How does a nanobody grip a surface where oily and charged side chains lie side by side? Covering the oily ones is favorable, but any polar group buried along the way gives up water and needs a new partner. That is the problem on this face of excinuclease ABC subunit C from Cytophagales, a DNA repair protein. Every structure and binding outcome here is a computer prediction, and none has been measured.

The target sequence: MDTFTVYILYSPTIDKFYIGYTSNIEQRLHFHNDSDKNKIWTKRGQPWEVFFTIQGLHKSQALKIEKYIKRMKSKKHIQELPNNPKSVEELKVKFR

The starting nanobody: EVQLVESGGGLVQPGGSLRLSCAASGRTSSINSMGWFRQAPGQEREFVALIYLRVGFTDYSDSAKGRFTISRDNAKNTVYLQMNSLKPEDTGVYFCAATRFTRGYKRYWGQGTQVTVSS

Modelled complex:
Amino acid sequence: MDTFTVYILYSPTIDKFYIGYTSNIEQRLHFHNDSDKNKIWTKRGQPWEVFFTIQGLHKSQALKIEKYIKRMKSKKHIQELPNNPKSVEELKVKFR
Amino acid sequence: EVQLVESGGGLVQPGGSLRLSCAASGRTSSINSMGWFRQAPGQEREFVALIYLRVGFTDYSDSAKGRFTISRDNAKNTVYLQMNSLKPEDTGVYFCAATRFTRGYKRYWGQGTQVTVSS
Repeated sequence: MDTFTVYILYSPTIDKFYIGYTSNIEQRLHFHNDSDKNKIWTKRGQPWEVFFTIQGLHKSQALKIEKYIKRMKSKKHIQELPNNPKSVEELKVKFR
Repeated sequence: EVQLVESGGGLVQPGGSLRLSCAASGRTSSINSMGWFRQAPGQEREFVALIYLRVGFTDYSDSAKGRFTISRDNAKNTVYLQMNSLKPEDTGVYFCAATRFTRGYKRYWGQGTQVTVSS
């Protein structure tokens, strides 16, 4: 049973998306929003909200899907993901 | 548009409990998250708890974690905040918030409900 999740966060503060993957989404979201522990660039965008997730992935599948989404380089394409569940399922199959 | 109506505030002794409710109406099908912020007099509005409606994840401030529980009733477009082990520092106006992502980010606020914890 794979437990990895690809997640997409949105920051209204800097109007940006962040794409990552994790085996524990709640802990990872907490890290991104932690004012003391977060030392990476996402600190500047706090607070972050979950925009979208793709769950039930094994690790290599999650990594490949994460890289694919990062290469989209378009807010419009990322914003449309929740409206295209068939395309999401195709990604899960493609990177199985 | 989204309208948010809070209820359940009141006066309670330290160690007591309250349950807040927030009912959403209007364009509720596109709500991404709902939750609670609070504001004490002279302070900035601070995050308390949030639930993500599509995925079901929850997030809590450090002060709320372990004492407060956010939950939802999908059929009624309502979220709840169960507040246990209340302390005087929890006193403030509690605001419901909802976030939509249809043509960009937009946050909606309720009018607030007063919670007072005093001995």

Numbering runs sequentially along each chain, without an antibody scheme. The binder's CDR2 lies against a target helix, at I25 and L29, and a strand, at E49 and V50. CDR3 reaches target Y10, P12, E49 and F51. Each variant is compared with the parent, the best design so far.

We begin with N32S+F57I+T58S. In CDR1, N32 hydrogen-bonds to the backbone of target V50; in CDR2, F57 rests on target I25 and T58 grazes E26. Predicted binding is improved, and this becomes the parent. I57 covers both I25 and E26, while S32 has no stable contact and binder S33 loses its bond to target E49. A branched side chain may fit the helix better, though the changes cannot be separated.

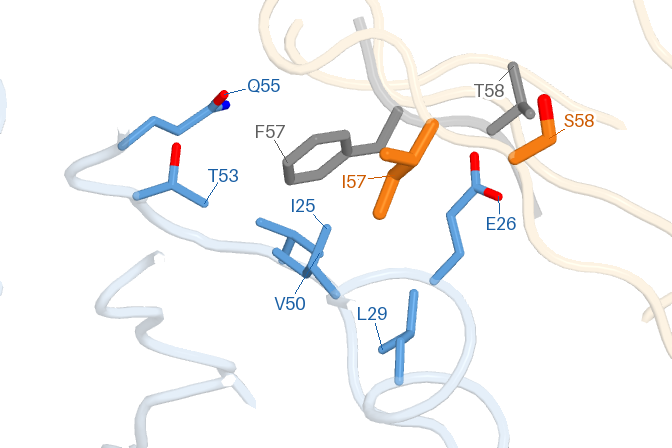
F57I+T58S near target I25 and E26, with old side chains gray, new ones orange and target residues blue. Here and below, any dashes link polar atoms that lie close in one sampled model; some don't hold up in repeat predictions, and the text doesn't count them.

Next is L53F+V55I, in CDR2. L53 has no lasting contact, and V55 leans on target T53. The pair is predicted to improve binding and is kept. F53 also stays free of the target, but I55 reaches V50 as well as T53, plausibly thanks to its extra carbon. Elsewhere, binder F47 meets target P47, and binder D59 bonds to N33.

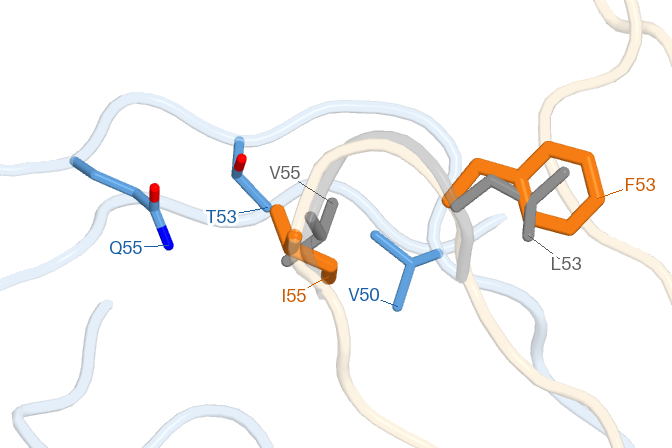
V55I+L53F beside target V50, T53 and Q55.

F101Y adds a hydroxyl to a CDR3 ring lying against target Y10 and F51. Predicted affinity increases, so the tyrosine is carried forward. It leaves Y10, keeps F51 and hydrogen-bonds to E49, while binder T99 loses its own bond to that glutamate. Binder T102 now touches target P82. The gain may reflect a better placed donor or the repositioned loop.

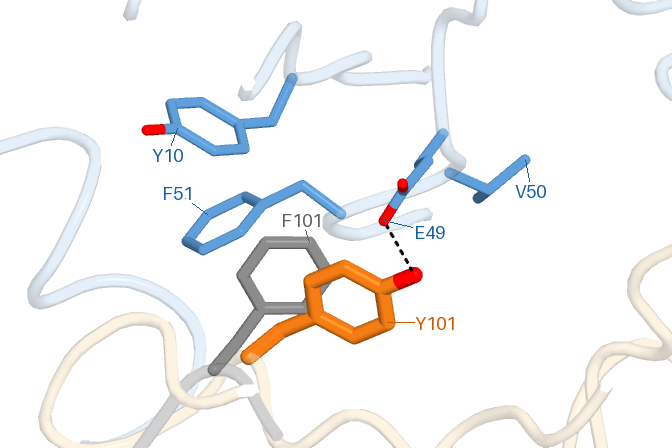
F101Y with target Y10, E49 and F51.

T99N alters a CDR3 residue that now only brushes target E49. It is predicted to be very harmful, and the parent stays. No reliable pose emerges. So faint a contact does not explain this; perhaps threonine supports the loop's shape.

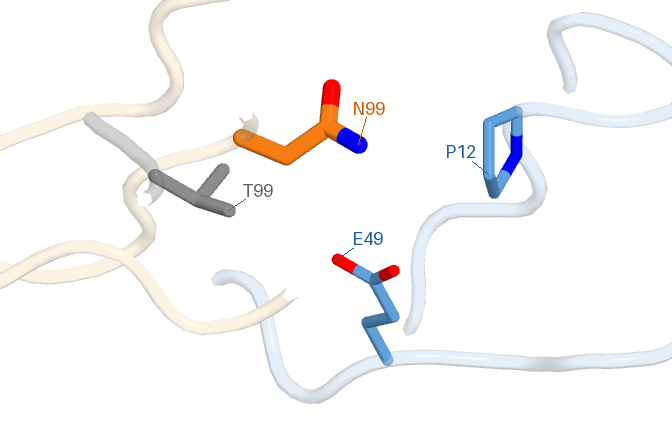
T99N near target P12 and E49.

Now take S58R+R107H. S58 hardly meets target E26, whereas R107, in CDR3, forms a salt bridge with E49. Predicted binding is sharply reduced, with no dependable pose. Histidine is shorter and mostly neutral, so the salt bridge is probably lost, although the bulky R58 could also be responsible.

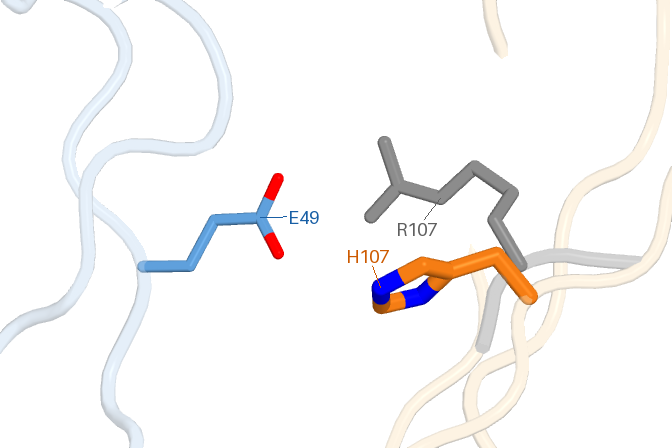
R107H and target E49, with the variant laid onto the parent's pose.

In Y52A+S58T, the lightly engaged S58 changes along with Y52, a CDR2 residue that contacts target L29, E49 and V50 and hydrogen-bonds to the V50 backbone. These changes are predicted to impair binding severely. The complex has no credible arrangement. Since the starting design accommodated T58, removal of the tyrosine is the likelier cause.

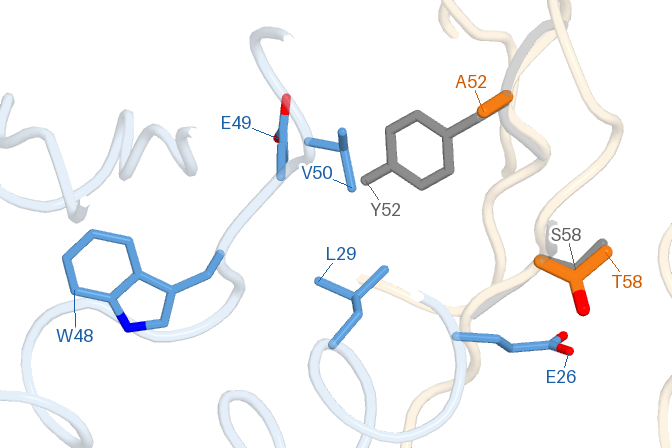
Y52A+S58T with target E26, L29, E49 and V50, laid onto the parent's pose.

L50F+Y52F+I55L keeps a ring at that position and alters two other CDR2 residues: L50, against target E49, and I55, against V50 and T53. Predicted affinity decreases steeply, and the pose is uncertain. Added bulk, a missing hydroxyl or different branching could each disturb the fit.

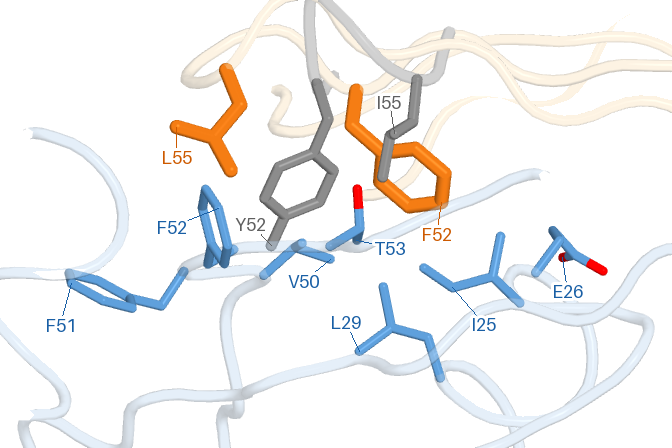
Y52F+I55L near target L29, V50 and T53.

I55A+I57Y shrinks the side chain on target V50 and T53 and enlarges the one on I25 and E26. The combination is predicted to be highly harmful, leaving no trustworthy pose. Position 57 held a ring at the start, so lost packing at 55 is a reasonable suspect, but the tyrosine may contribute.

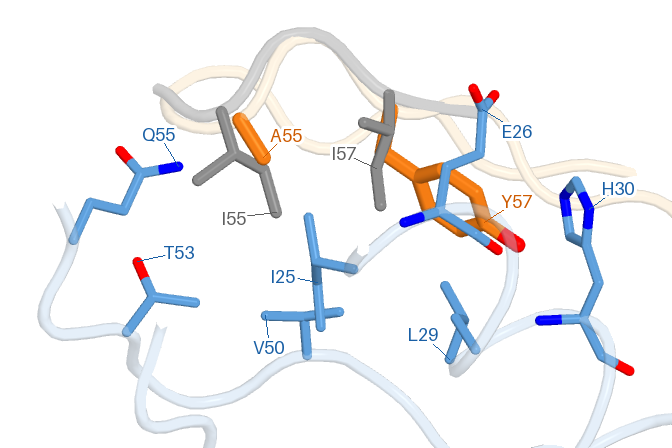
I57Y+I55A with target I25, E26, V50 and T53, laid onto the parent's pose.

With S58G+Y101W, we change the serine skimming target E26 and the tyrosine that touches F51 and bonds to E49. Predicted binding is reduced, and the parent is retained. W101 spreads over Y10, F17 and F51 but gives up E49. Binder I55 slips off T53, and binder D62 approaches the like-charged target D36. The larger ring may shift the binder, or glycine may loosen CDR2.

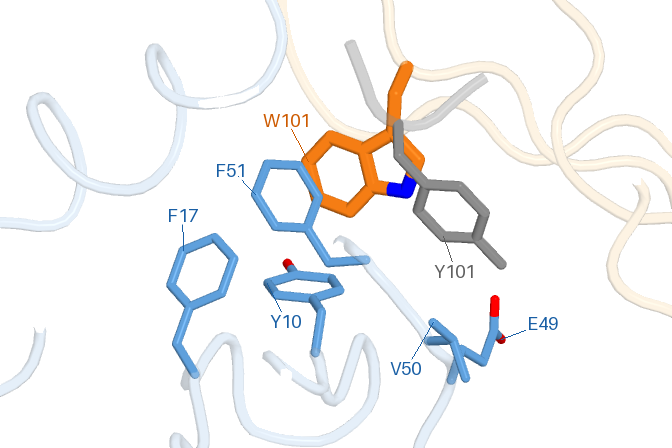
Y101W among target Y10, F17, E49 and F51.

Consider D59N+T102A+Y105N. In CDR2, D59 lies on target L29 and hydrogen-bonds to H30 and N33; in CDR3, T102 touches P82, and Y105 covers Y10 and P12. Predicted affinity decreases greatly. N59 merely touches N33, A102 loses contact, and N105 trades P12 for F51. Binder Y52 also loses its bond to V50, suggesting a disturbance across the interface that no single change can be blamed for.

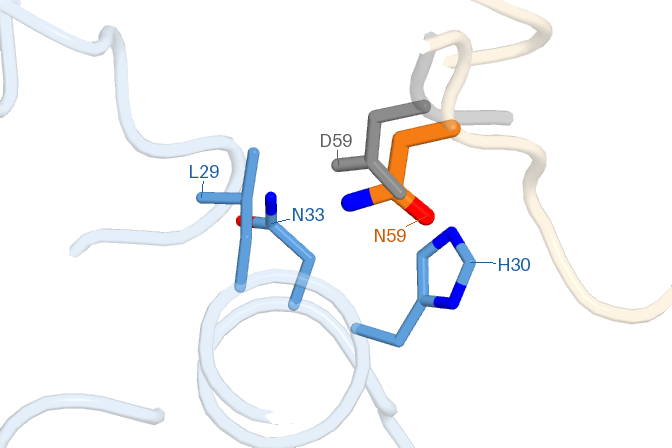
D59N beside target L29, H30 and N33.

Y101F+Y105F removes the hydroxyls from the tyrosine bonded to target E49 and the one covering Y10 and P12. Predicted binding is essentially unchanged, and the parent stands. F105 keeps the same neighbors, F101 returns to Y10 and F51, and binder T99 bonds to E49 again, possibly compensating. Despite its earlier benefit, the hydroxyl at 101 is apparently not essential.

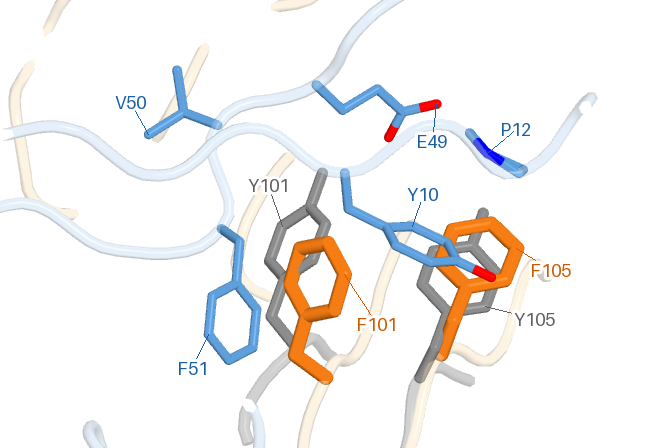
Y101F+Y105F with target Y10, P12, E49 and F51.

Y52F makes the same deletion, by itself, on the residue that contacts target L29 and E49 and bonds to the V50 backbone. It is predicted to impair binding drastically. No convincing pose remains. With the ring preserved, the hydroxyl looks critical, probably because it satisfies a backbone group shielded from water. This could also account for both earlier variants that replaced Y52.

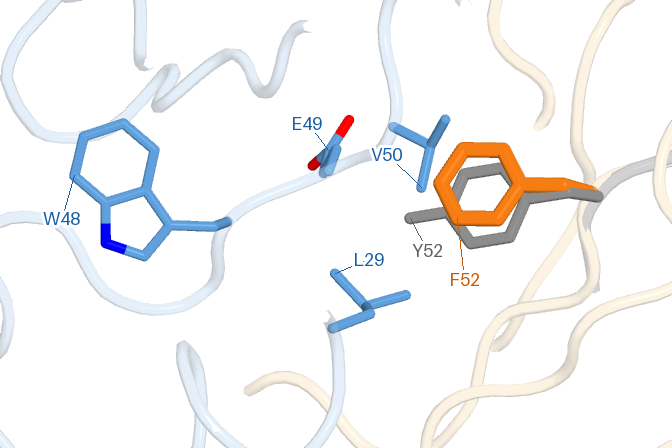
Y52F with target L29, E49 and V50, laid onto the parent's pose.

I57E puts a charge on the residue resting against target I25 and E26. Predicted binding is much reduced, and the binder finds no settled placement. A carboxylate here would likely be poorly hydrated against I25 and repelled by E26.

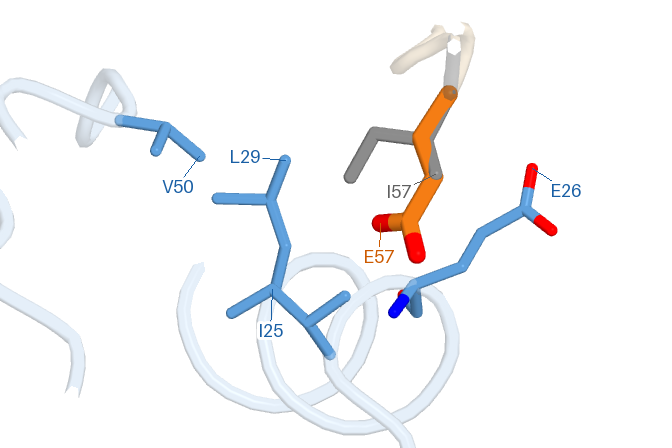
I57E near target I25 and E26, laid onto the parent's pose.

Back in CDR3 comes Y101T+R103H. Y101 contacts target E49 and F51, while R103 scarcely reaches N83. This is predicted to be helpful, and it becomes the parent. T101 sits against F51 and hydrogen-bonds to its backbone; H103 bonds to target E80 and N83. Binder G104 gains a backbone-to-backbone bond with Q79, and binder Y105 now bonds to E49. The smaller side chains may together let the loop settle closer.

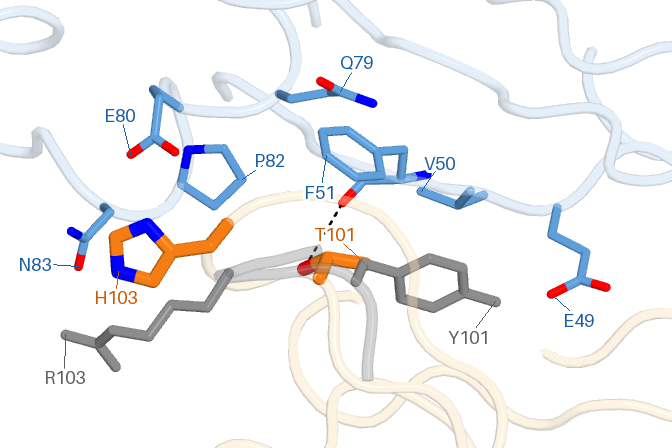
Y101T+R103H with target E49, F51, E80 and N83.

I55T+D59E+Y105K changes the isoleucine on target V50 and T53, the aspartate bonded to H30 and N33, and the tyrosine spanning Y10, P12 and E49. Predicted affinity decreases dramatically, and no pose is well supported. Two packing residues become more polar and the acid grows longer; any of these could spoil the fit.

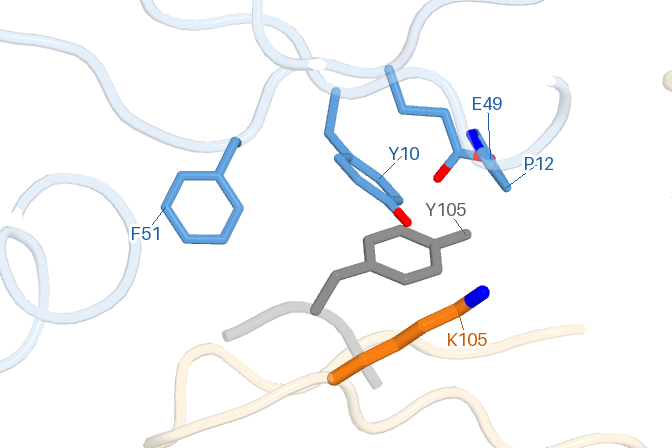
Y105K near target Y10, P12 and E49, laid onto the parent's pose.

In R54N+T101L+H103G, binder R54 and T101 start out bonded to the backbones of target T53 and F51, respectively, and H103 to E80 and N83. The set is predicted to be strongly harmful and is dropped. N54 has no stable partner, L101 touches F51 without bonding, G103 only grazes N83, and binder G104 releases Q79. The lost hydrogen bonds probably matter collectively.

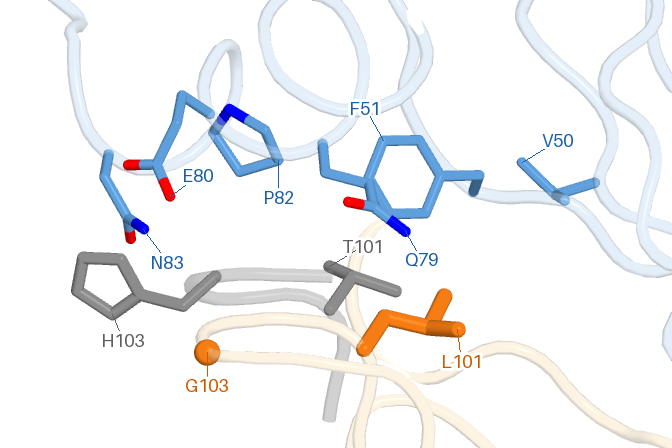
T101L+H103G with target F51, Q79, E80 and N83.

The best design overall is therefore the Y101T+R103H variant. Relative to the start it carries N32S+L53F+V55I+F57I+T58S+F101T+R103H, and its predicted binding is far better, with a confidently modelled interface.

Its sequence: EVQLVESGGGLVQPGGSLRLSCAASGRTSSISSMGWFRQAPGQEREFVALIYFRIGISDYSDSAKGRFTISRDNAKNTVYLQMNSLKPEDTGVYFCAATRTTHGYKRYWGQGTQVTVSS

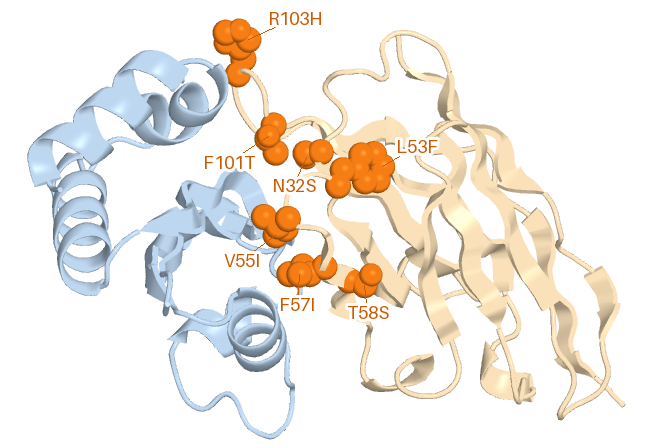
The final complex, with the target pale blue, the binder pale orange and side chains that differ from the start as orange spheres.

So what does this target want? The predictions favor, most clearly, a tyrosine at binder 52 bonded to the target's V50 backbone. Around it they favor isoleucines at 55 and 57, covering V50, T53 and I25, and an aspartate at 59 facing H30 and N33. In CDR3 they favor threonine at 99, a ring at 105 over Y10 and P12, and arginine at 107 paired with E49, along with threonine at 101 and histidine at 103 to engage the F51 backbone, E80 and N83. Apart from 52, 57 and 99, these preferences rest on changes made in groups. The predictions argue against removing the Y52 hydroxyl, placing an acid at 57 or putting asparagine at 99, and, less certainly, against shrinking 55 or crowding 101 with tryptophan.